This site on a Chloroflexota nucleotidyltransferase domain-containing protein posed a problem of mixed chemistry. One helix displayed arginines and an aspartate beside a tyrosine and leucines, with a loop and strand alongside, so a helical minibinder had to accommodate charged and greasy surfaces at close quarters. Every structure here, and every gain, loss or tie, is a computational estimate rather than a measurement.

Target: MSTEQGRSQRLQAIVETIVQVARPERVILFGSRAKGTARGESDYDFLVVVRGIRNGREVSRRIYRALLDRKVGAAVDVVVVDAGTLEQHRESPFYIYRQALQEGRVFYDHGRV

Starting binder: SNDEKEEKLKKLLDQISEEKLSDYLFNKIMSFLNKYLDKIIDPDKVVEIISKAAENGEDDVDAVMAELRGVVPQ

In silico complex, binder last:
């Protein structure tokens, strides 16, 4: 990687950390970073799709703990969702899931090796 | 580095997951800590702010984040 892609290296480190901790089906970047409106200090917004979870807060805690240990130095918002819950509500305008699926950029998909 | 500060902040993460916070406020606090961890001078003040918000059932995310931003020197 070139030094110009220091932001790309940070993004890669964030995604790698999420994948290692949560073993997700997908990791989707959304929000300002996905839309190209981000500034250097803007949040990274991720939808993290995990199969068979009952406690998304616990998964989120483990992700944030690992991000702290890695010292990524960026504001990272992580929304953890069960894959079944996501499918149930993917078309609903009342959840961020539809927006993330429509506007997001997929950075990890375990089904597309 | 200050190993005592880092240990207090890691204990903070465990405490936050057990506090009575909305999921939205929890996520905003975590994003703040992730961005500003090495700039936090007084982690005990961070614990105080978060514990107060949890005890009061605080839903005003902007007010809590403004308090937290006040503990970062930049």
């Amino acid at each position: 990687m070139s030094t110009e892609q220091g932001r790309s290296q940070r993004l890669q480190a964030i995604v790698e950390t999420i994948v290692q901790v949560a073993r997700p089906e997908r990791v989707i970047l959304f929000g300002s970073r996905a839309k190209g409106t981000a500034r250097g200090e803007s949040d990274y917004d991720f939808l993290v799709v995990v199969r068979g979870i009952r406690n998304g807060r616990e998964v989120s805690r483990r992700i944030y703990r690992a991000l702290l240990d890695r010292k990524v130095g960026a504001a990272v918002d992580v929304v953890v969702v069960d894959a079944g819950t996501l499918e149930q509500h993917r078309e609903s305008p009342f959840y961020i899931y539809r927006q993330a699926l429509q506007e997001g950029r997929v950075f990890y998909d375990h089904g597309r090796v | 580095s200050n190993d005592e500060k880092e240990e207090k902040l890691k204990k903070l993460l465990d405490q936050i997951s057990e506090e009575k916070l909305s999921d939205y406020l929890f996520n905003k606090i975590m994003s703040f800590l992730n961005k500003y961890l090495d700039k936090i001078i007084d982690p005990d003040k961070v614990v105080e702010i978060i514990s107060k918000a949890a005890e009061n059932g605080e839903d005003d995310v902007d007010a809590v984040m403004a308090e937290l931003r006040g503990v970062v020197p930049q």

Each step was made on the working design, the best one up to that point.

## Step 1: Position 6

The first replacement was Glu6→Arg in binder helix 1. The glutamate had formed a salt bridge with target Lys71 while sitting near the like-charged Asp69. Predicted binding was on par with the working design, which stayed unchanged. Arginine hydrogen-bonded to the target's Leu68 backbone and leaned on Lys71, probably trading one charge repulsion for another.

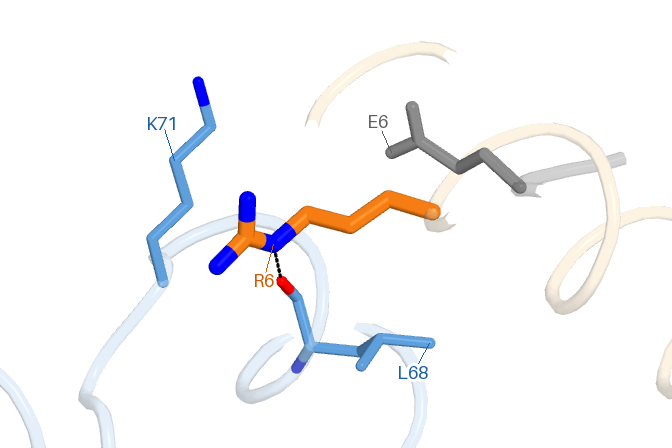
Glu6→Arg near Leu68 and Lys71, with the old side chain gray, the new one orange and target residues blue. Here and below, any dashes link polar atoms that lie close in one sampled model; the text goes by what most predictions agree on, which may be fewer bonds.

## Step 2: Position 34

Asn34→Leu changed a helix 2 residue that had rested against target Leu67. This strengthened modelled binding and was carried forward. Leucine contacted target Tyr64, Leu67, Leu68 and Val76, a nonpolar patch that presumably suited a hydrocarbon better than an amide.

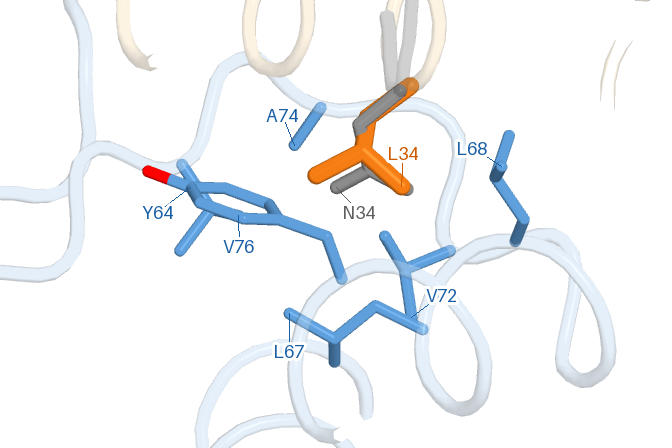
Asn34→Leu among target Tyr64, Leu67, Leu68 and Val76.

## Step 3: Position 30

Met30→Thr shortened a helix 2 side chain that had lain across target Tyr64 and Leu68. The prediction placed it below the working design. Threonine reached only Tyr64, though its branching next to the backbone, which helices tolerate poorly, may have mattered more than its length.

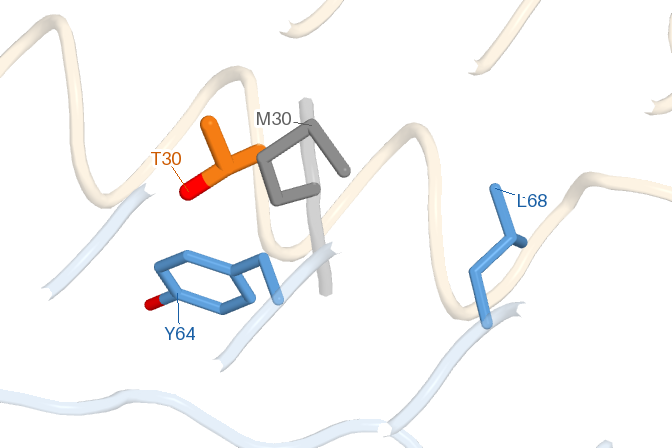
Met30→Thr beside target Tyr64 and Leu68.

## Step 4: Positions 19, 26 and 34

Glu19→Leu, Phe26→Met and Leu34→Lys came together. Loop residue Glu19 had grazed target Arg57, Phe26 in helix 2 had covered Arg57, Arg61 and Tyr64, and Leu34 had filled the nonpolar patch. Predicted binding was far worse than the working design's, and no reliable pose emerged. Burying lysine's charge was a plausible cause, but it was not tested alone.

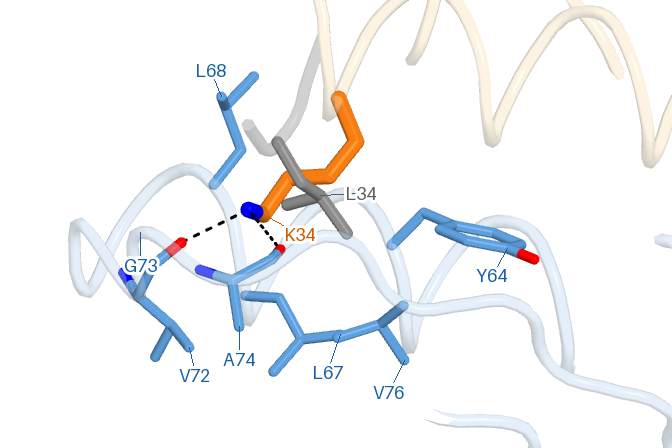
Leu34→Lys with target Tyr64, Leu67, Leu68 and Val76.

## Step 5: Positions 6, 34 and 37

Next came Glu6→Gln, Leu34→Lys and Leu37→Gln. Glu6 had paired with target Lys71, Leu34 had occupied the patch, and loop residue Leu37 had brushed target Leu68. The set weakened computed binding severely, again leaving the binder's placement uncertain. Lys34 was common to both collapses, which added suspicion without proving it responsible.

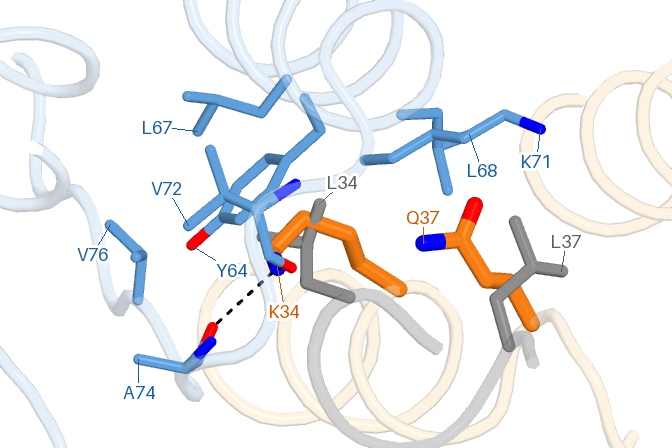
Leu34→Lys and Leu37→Gln near target Tyr64, Leu67, Leu68 and Lys71.

## Step 6: Position 26

Phe26→Asn removed the binder ring lying against target Arg57, Arg61 and Tyr64. The modelled variant ranked below the working design. Asparagine made no lasting target contact, suggesting that a small amide could not replace a broad face suited to arginine and tyrosine side chains.

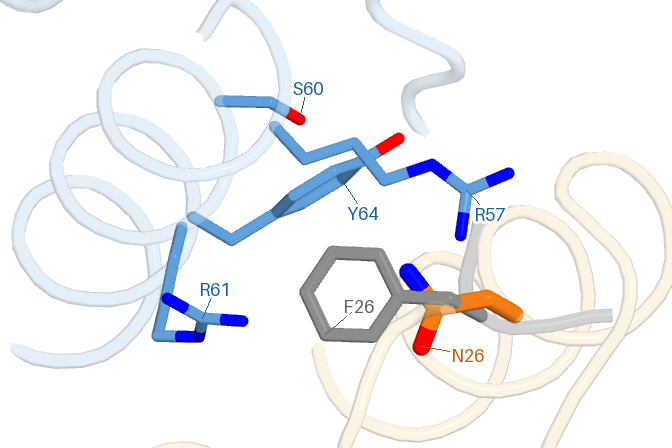
Phe26→Asn facing target Arg57, Arg61 and Tyr64.

## Step 7: Positions 18, 26 and 30

Glu18→Arg, Phe26→Leu and Met30→Leu were combined. Glu18, in helix 1, had scarcely met target Glu58, while Phe26 and Met30 had both pressed on Tyr64 and its neighbors. Binding was expected to be worse than the working design's. Arg18 found no steady partner, Leu26 kept only target Arg57, and Leu30 only Tyr64. Reduced coverage of the target helix may have contributed.

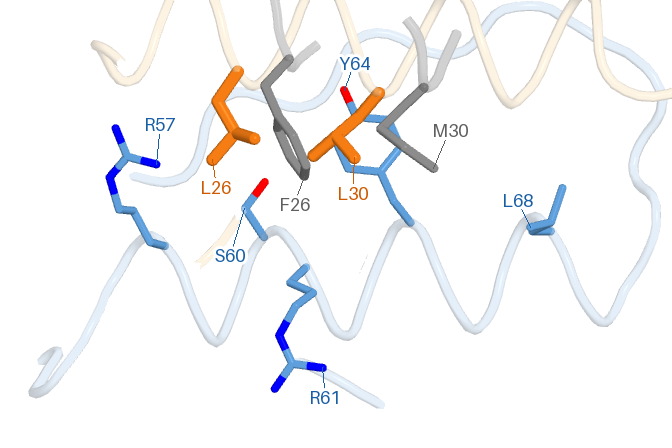
Phe26→Leu and Met30→Leu along target Arg57, Arg61, Tyr64 and Leu68.

## Step 8: Positions 10, 34 and 35

This step made Lys10→Ala, Leu34→Ile and Lys35→Arg. In helix 1, Lys10 had lain against target Arg65 and bridged to Asp69. Leu34 had sat in the patch, and Lys35 had engaged target Glu41, Ala74 and Ala75. Together the replacements weakened predicted binding. Alanine gave up the salt bridge, isoleucine missed Val76, and arginine kept the Glu41 charge pair but lost a hydrogen bond to its backbone. Any of these could have been costly.

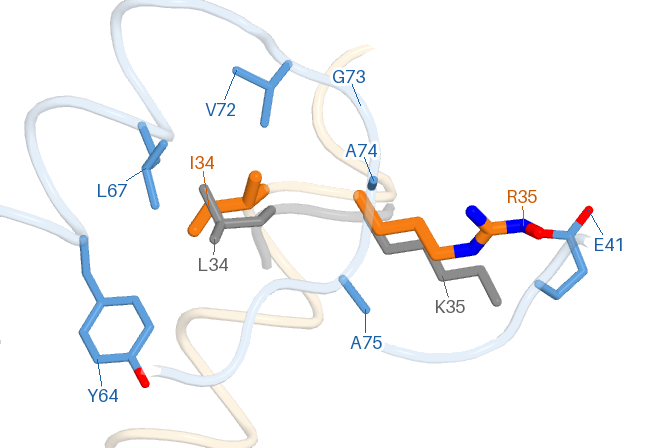
Leu34→Ile and Lys35→Arg near target Glu41, Tyr64, Leu67 and Ala75.

## Step 9: Position 33

Leu33→Lys altered a helix 2 residue only marginally in touch with target Leu68. The calculation put it below the working design. Lysine was just as peripheral, so its direct contacts did not explain the drop.

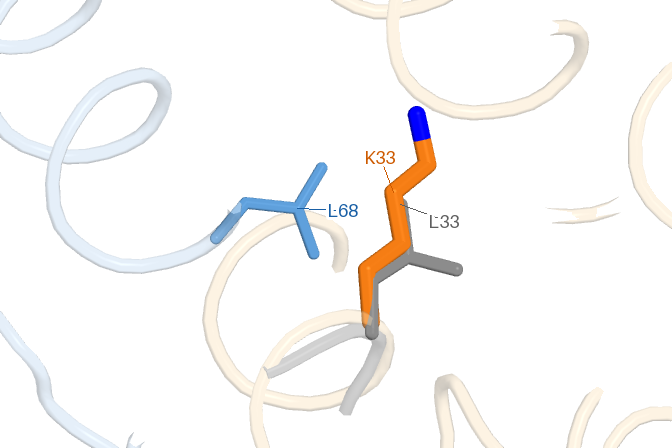
Leu33→Lys near target Leu68.

## Step 10: Positions 10, 27 and 30

Lys10→Gln, Asn27→Leu and Met30→Leu followed. Lys10 had paired with target Asp69, Asn27 in helix 2 had hydrogen-bonded to Tyr64, and Met30 had touched Tyr64 and Leu68. Predicted binding was worse than the working design's, with no dependable pose to inspect. Losing polar partners for Asp69 and Tyr64 was one possible explanation.

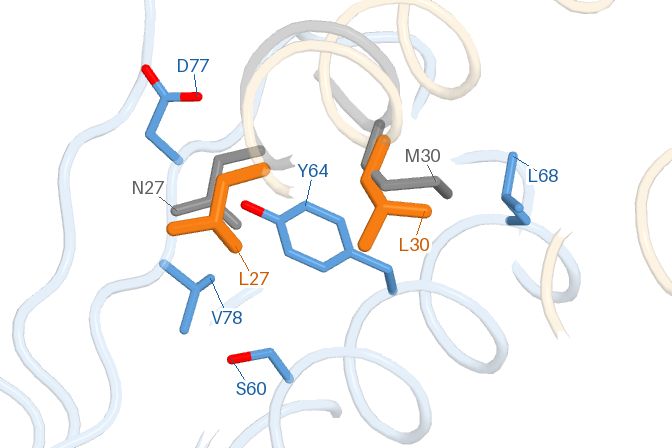
Asn27→Leu and Met30→Leu around target Tyr64, Leu68, Asp77 and Val78.

## Step 11: Position 6

Glu6→Phe put a ring in place of the binder acid between target Asp69 and Lys71. This left computed binding about where it was, and the working design stood. Phenylalanine settled on no target residue, so losing both an attraction and a repulsion may have roughly cancelled out.

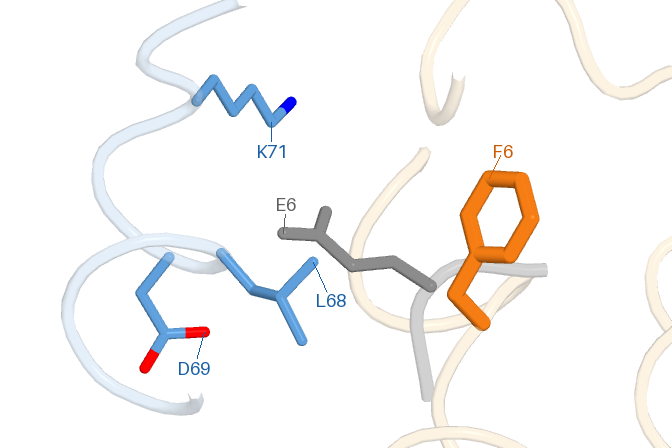
Glu6→Phe beside target Leu68, Asp69 and Lys71.

## Step 12: Position 6

Glu6→Ile replaced the same acid, with its Lys71 salt bridge and its proximity to Asp69 on the target. The prediction placed it far above the working design, and it was adopted. Isoleucine nestled against target Leu68 and Lys71, while binder Leu9 reached Leu68 and binder Asp3 took over the salt bridge. Since phenylalanine had not helped, the compact shape probably mattered as well as the hydrophobicity.

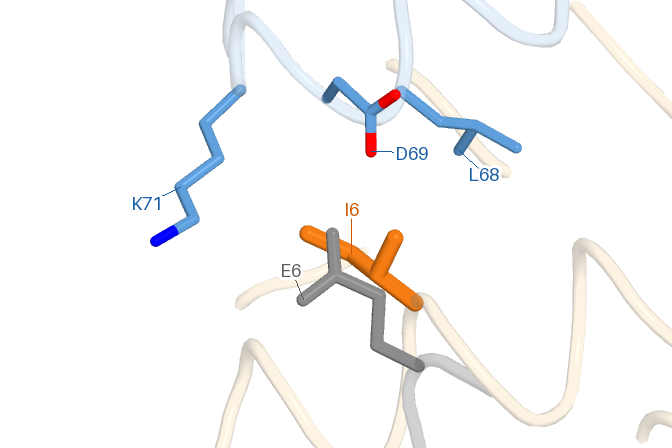
Glu6→Ile beside target Leu68, Asp69 and Lys71.

## Step 13: Position 10

Lys10→Tyr changed the binder residue that had lain along target Arg65 and paired with Asp69. Modelled binding was worse than the working design's. Tyrosine hydrogen-bonded to the target backbone at Arg61 and Arg65 and touched Arg65 and Leu68. That apparently did not repay the loss of the Asp69 salt bridge and of another between binder Asp14 and target Arg65.

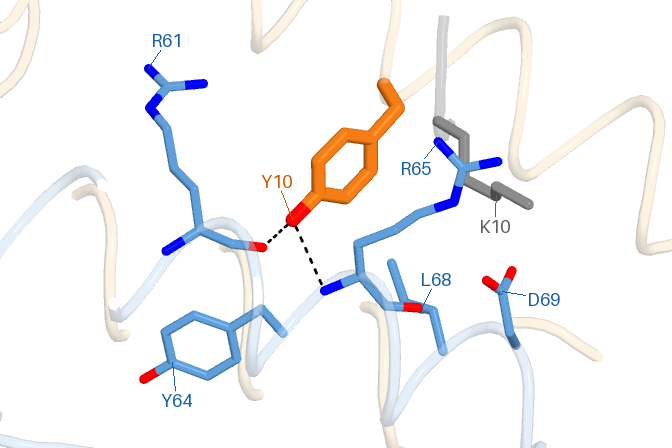
Lys10→Tyr among target Arg61, Arg65, Leu68 and Asp69.

## Step 14: Positions 13, 18 and 27

Leu13→Ile, Glu18→Lys and Asn27→Asp went in together. Leu13, in helix 1, had made a backbone hydrogen bond to target Arg61. By now Glu18 had a salt bridge to that arginine, and Asn27 was bonding to target Asp77 and Val78. The combination weakened predicted binding. Ile13 made only glancing contacts, Lys18 lost Arg61, and Asp27 turned to target Tyr64. Both new charges matched those of former partners, a likely liability.

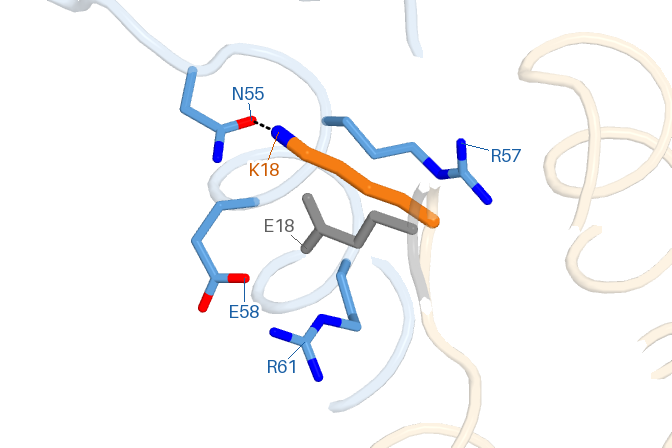
Glu18→Lys near target Asn55, Arg57 and Arg61.

## Step 15: Position 31

Ser31→Trp enlarged a helix 2 residue that had touched target Ala75 and hydrogen-bonded to the Val76 backbone. The modelled variant fell far below the working design. Tryptophan kept Ala75 and bonded to target Asp43, but the Val76 bond disappeared, as did binder Asn27's bond to the Val78 backbone. Its bulk probably held helix 2 off the target strand.

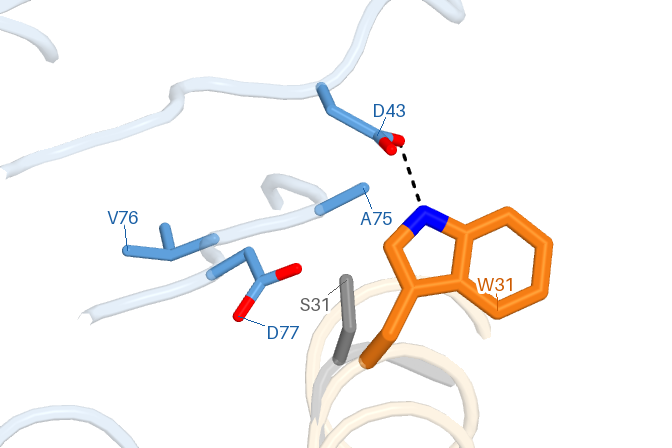
Ser31→Trp with target Asp43, Ala75, Val76 and Asp77.

## Step 16: Position 21

Leu21→Ile changed a binder loop residue whose backbone had hydrogen-bonded to target Arg57. Predicted binding was better than the working design's, so it was kept. That bond persisted, and binder Ser17 added a backbone bond to Arg57, although Ile6 and Leu9 slipped off target Leu68. The benefit was probably indirect, perhaps through the loop's shape.

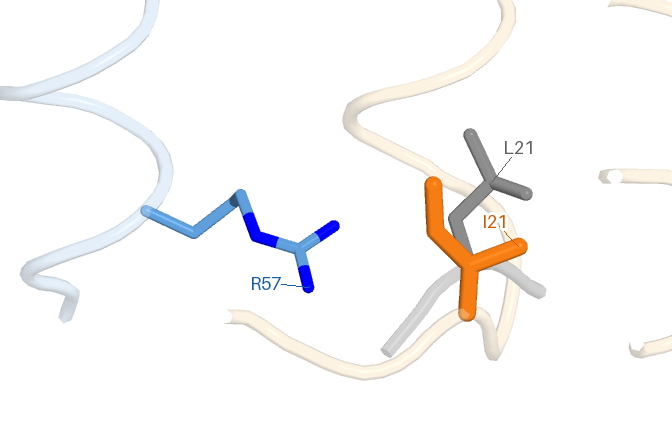
Leu21→Ile beside target Arg57.

## Step 17: Positions 30, 37 and 50

Met30→Ser, Leu37→Pro and Ile50→Ala were introduced together. At this stage Met30 had been touching target Tyr64, Leu37 had rested on Lys71, and Ile50 in helix 3 had no steady target contact. The set strengthened computed binding and was carried forward. Serine retained Tyr64, proline met target Lys71 and Gly73, and alanine stayed clear. Binder Ile6 and Leu9 also regained Leu68. Proline may have steadied its loop, but no replacement could be credited individually.

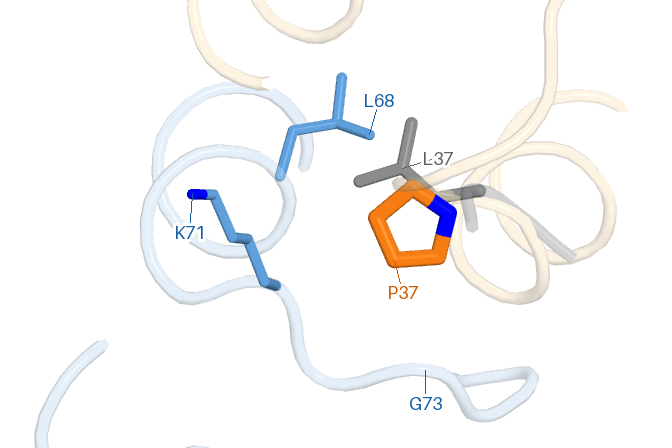
Leu37→Pro near target Leu68, Lys71 and Gly73.

## Step 18: Position 46

Val46→Phe enlarged a helix 3 residue with no persistent target contact. The prediction ranked it below the working design. Phenylalanine did not engage the target either, yet binder Leu9 and Leu13 lost target Leu68, hinting that the ring disturbed the binder's own packing.

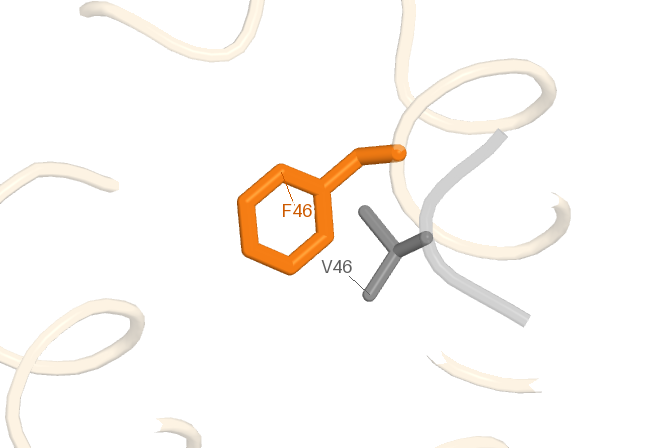
Val46→Phe, with the old binder laid onto the new pose and no target residue close enough to draw.

## What the predictions favored

The best design came from step 17 and carried Glu6→Ile, Leu21→Ile, Met30→Ser, Asn34→Leu, Leu37→Pro and Ile50→Ala. Its interface was modelled with confidence, and its predicted binding was far better than the starting binder's.

Final binder: SNDEKIEKLKKLLDQISEEKISDYLFNKISSFLLKYPDKIIDPDKVVEIASKAAENGEDDVDAVMAELRGVVPQ

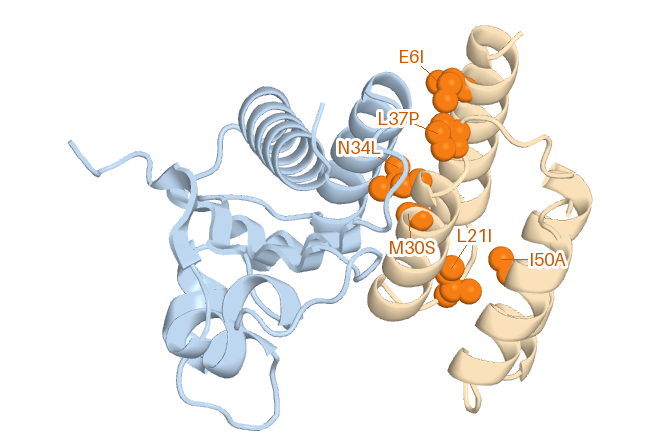
The final complex, with the target pale blue, the binder pale orange and side chains that differ from the start as orange spheres.

The predictions favored aliphatic side chains around target Tyr64, Leu67, Leu68 and Val76, particularly binder Leu34 and Ile6, supported by Leu9 and Leu13. They also favored the ring of binder Phe26 against target Arg57, Arg61 and Tyr64, and a small polar Ser31 at the strand's edge. Position 30 did not need a large side chain, at least alongside Pro37 and Ala50.

Around that core, the preferred model matched charges: binder Lys10 with target Asp69, Asp14 with Arg61 and Arg65, Asp23 with Arg57, and Lys28 with Asp77. The binder loop containing Ile21 offered backbone hydrogen bonds to target Arg57.

On the binder, the predictions argued against bulky rings at 31 and 46, tyrosine at 10, asparagine at 26, threonine at 30 and lysine at 33. Lysine at 34 also looked worth avoiding, although it was only ever tried with other replacements.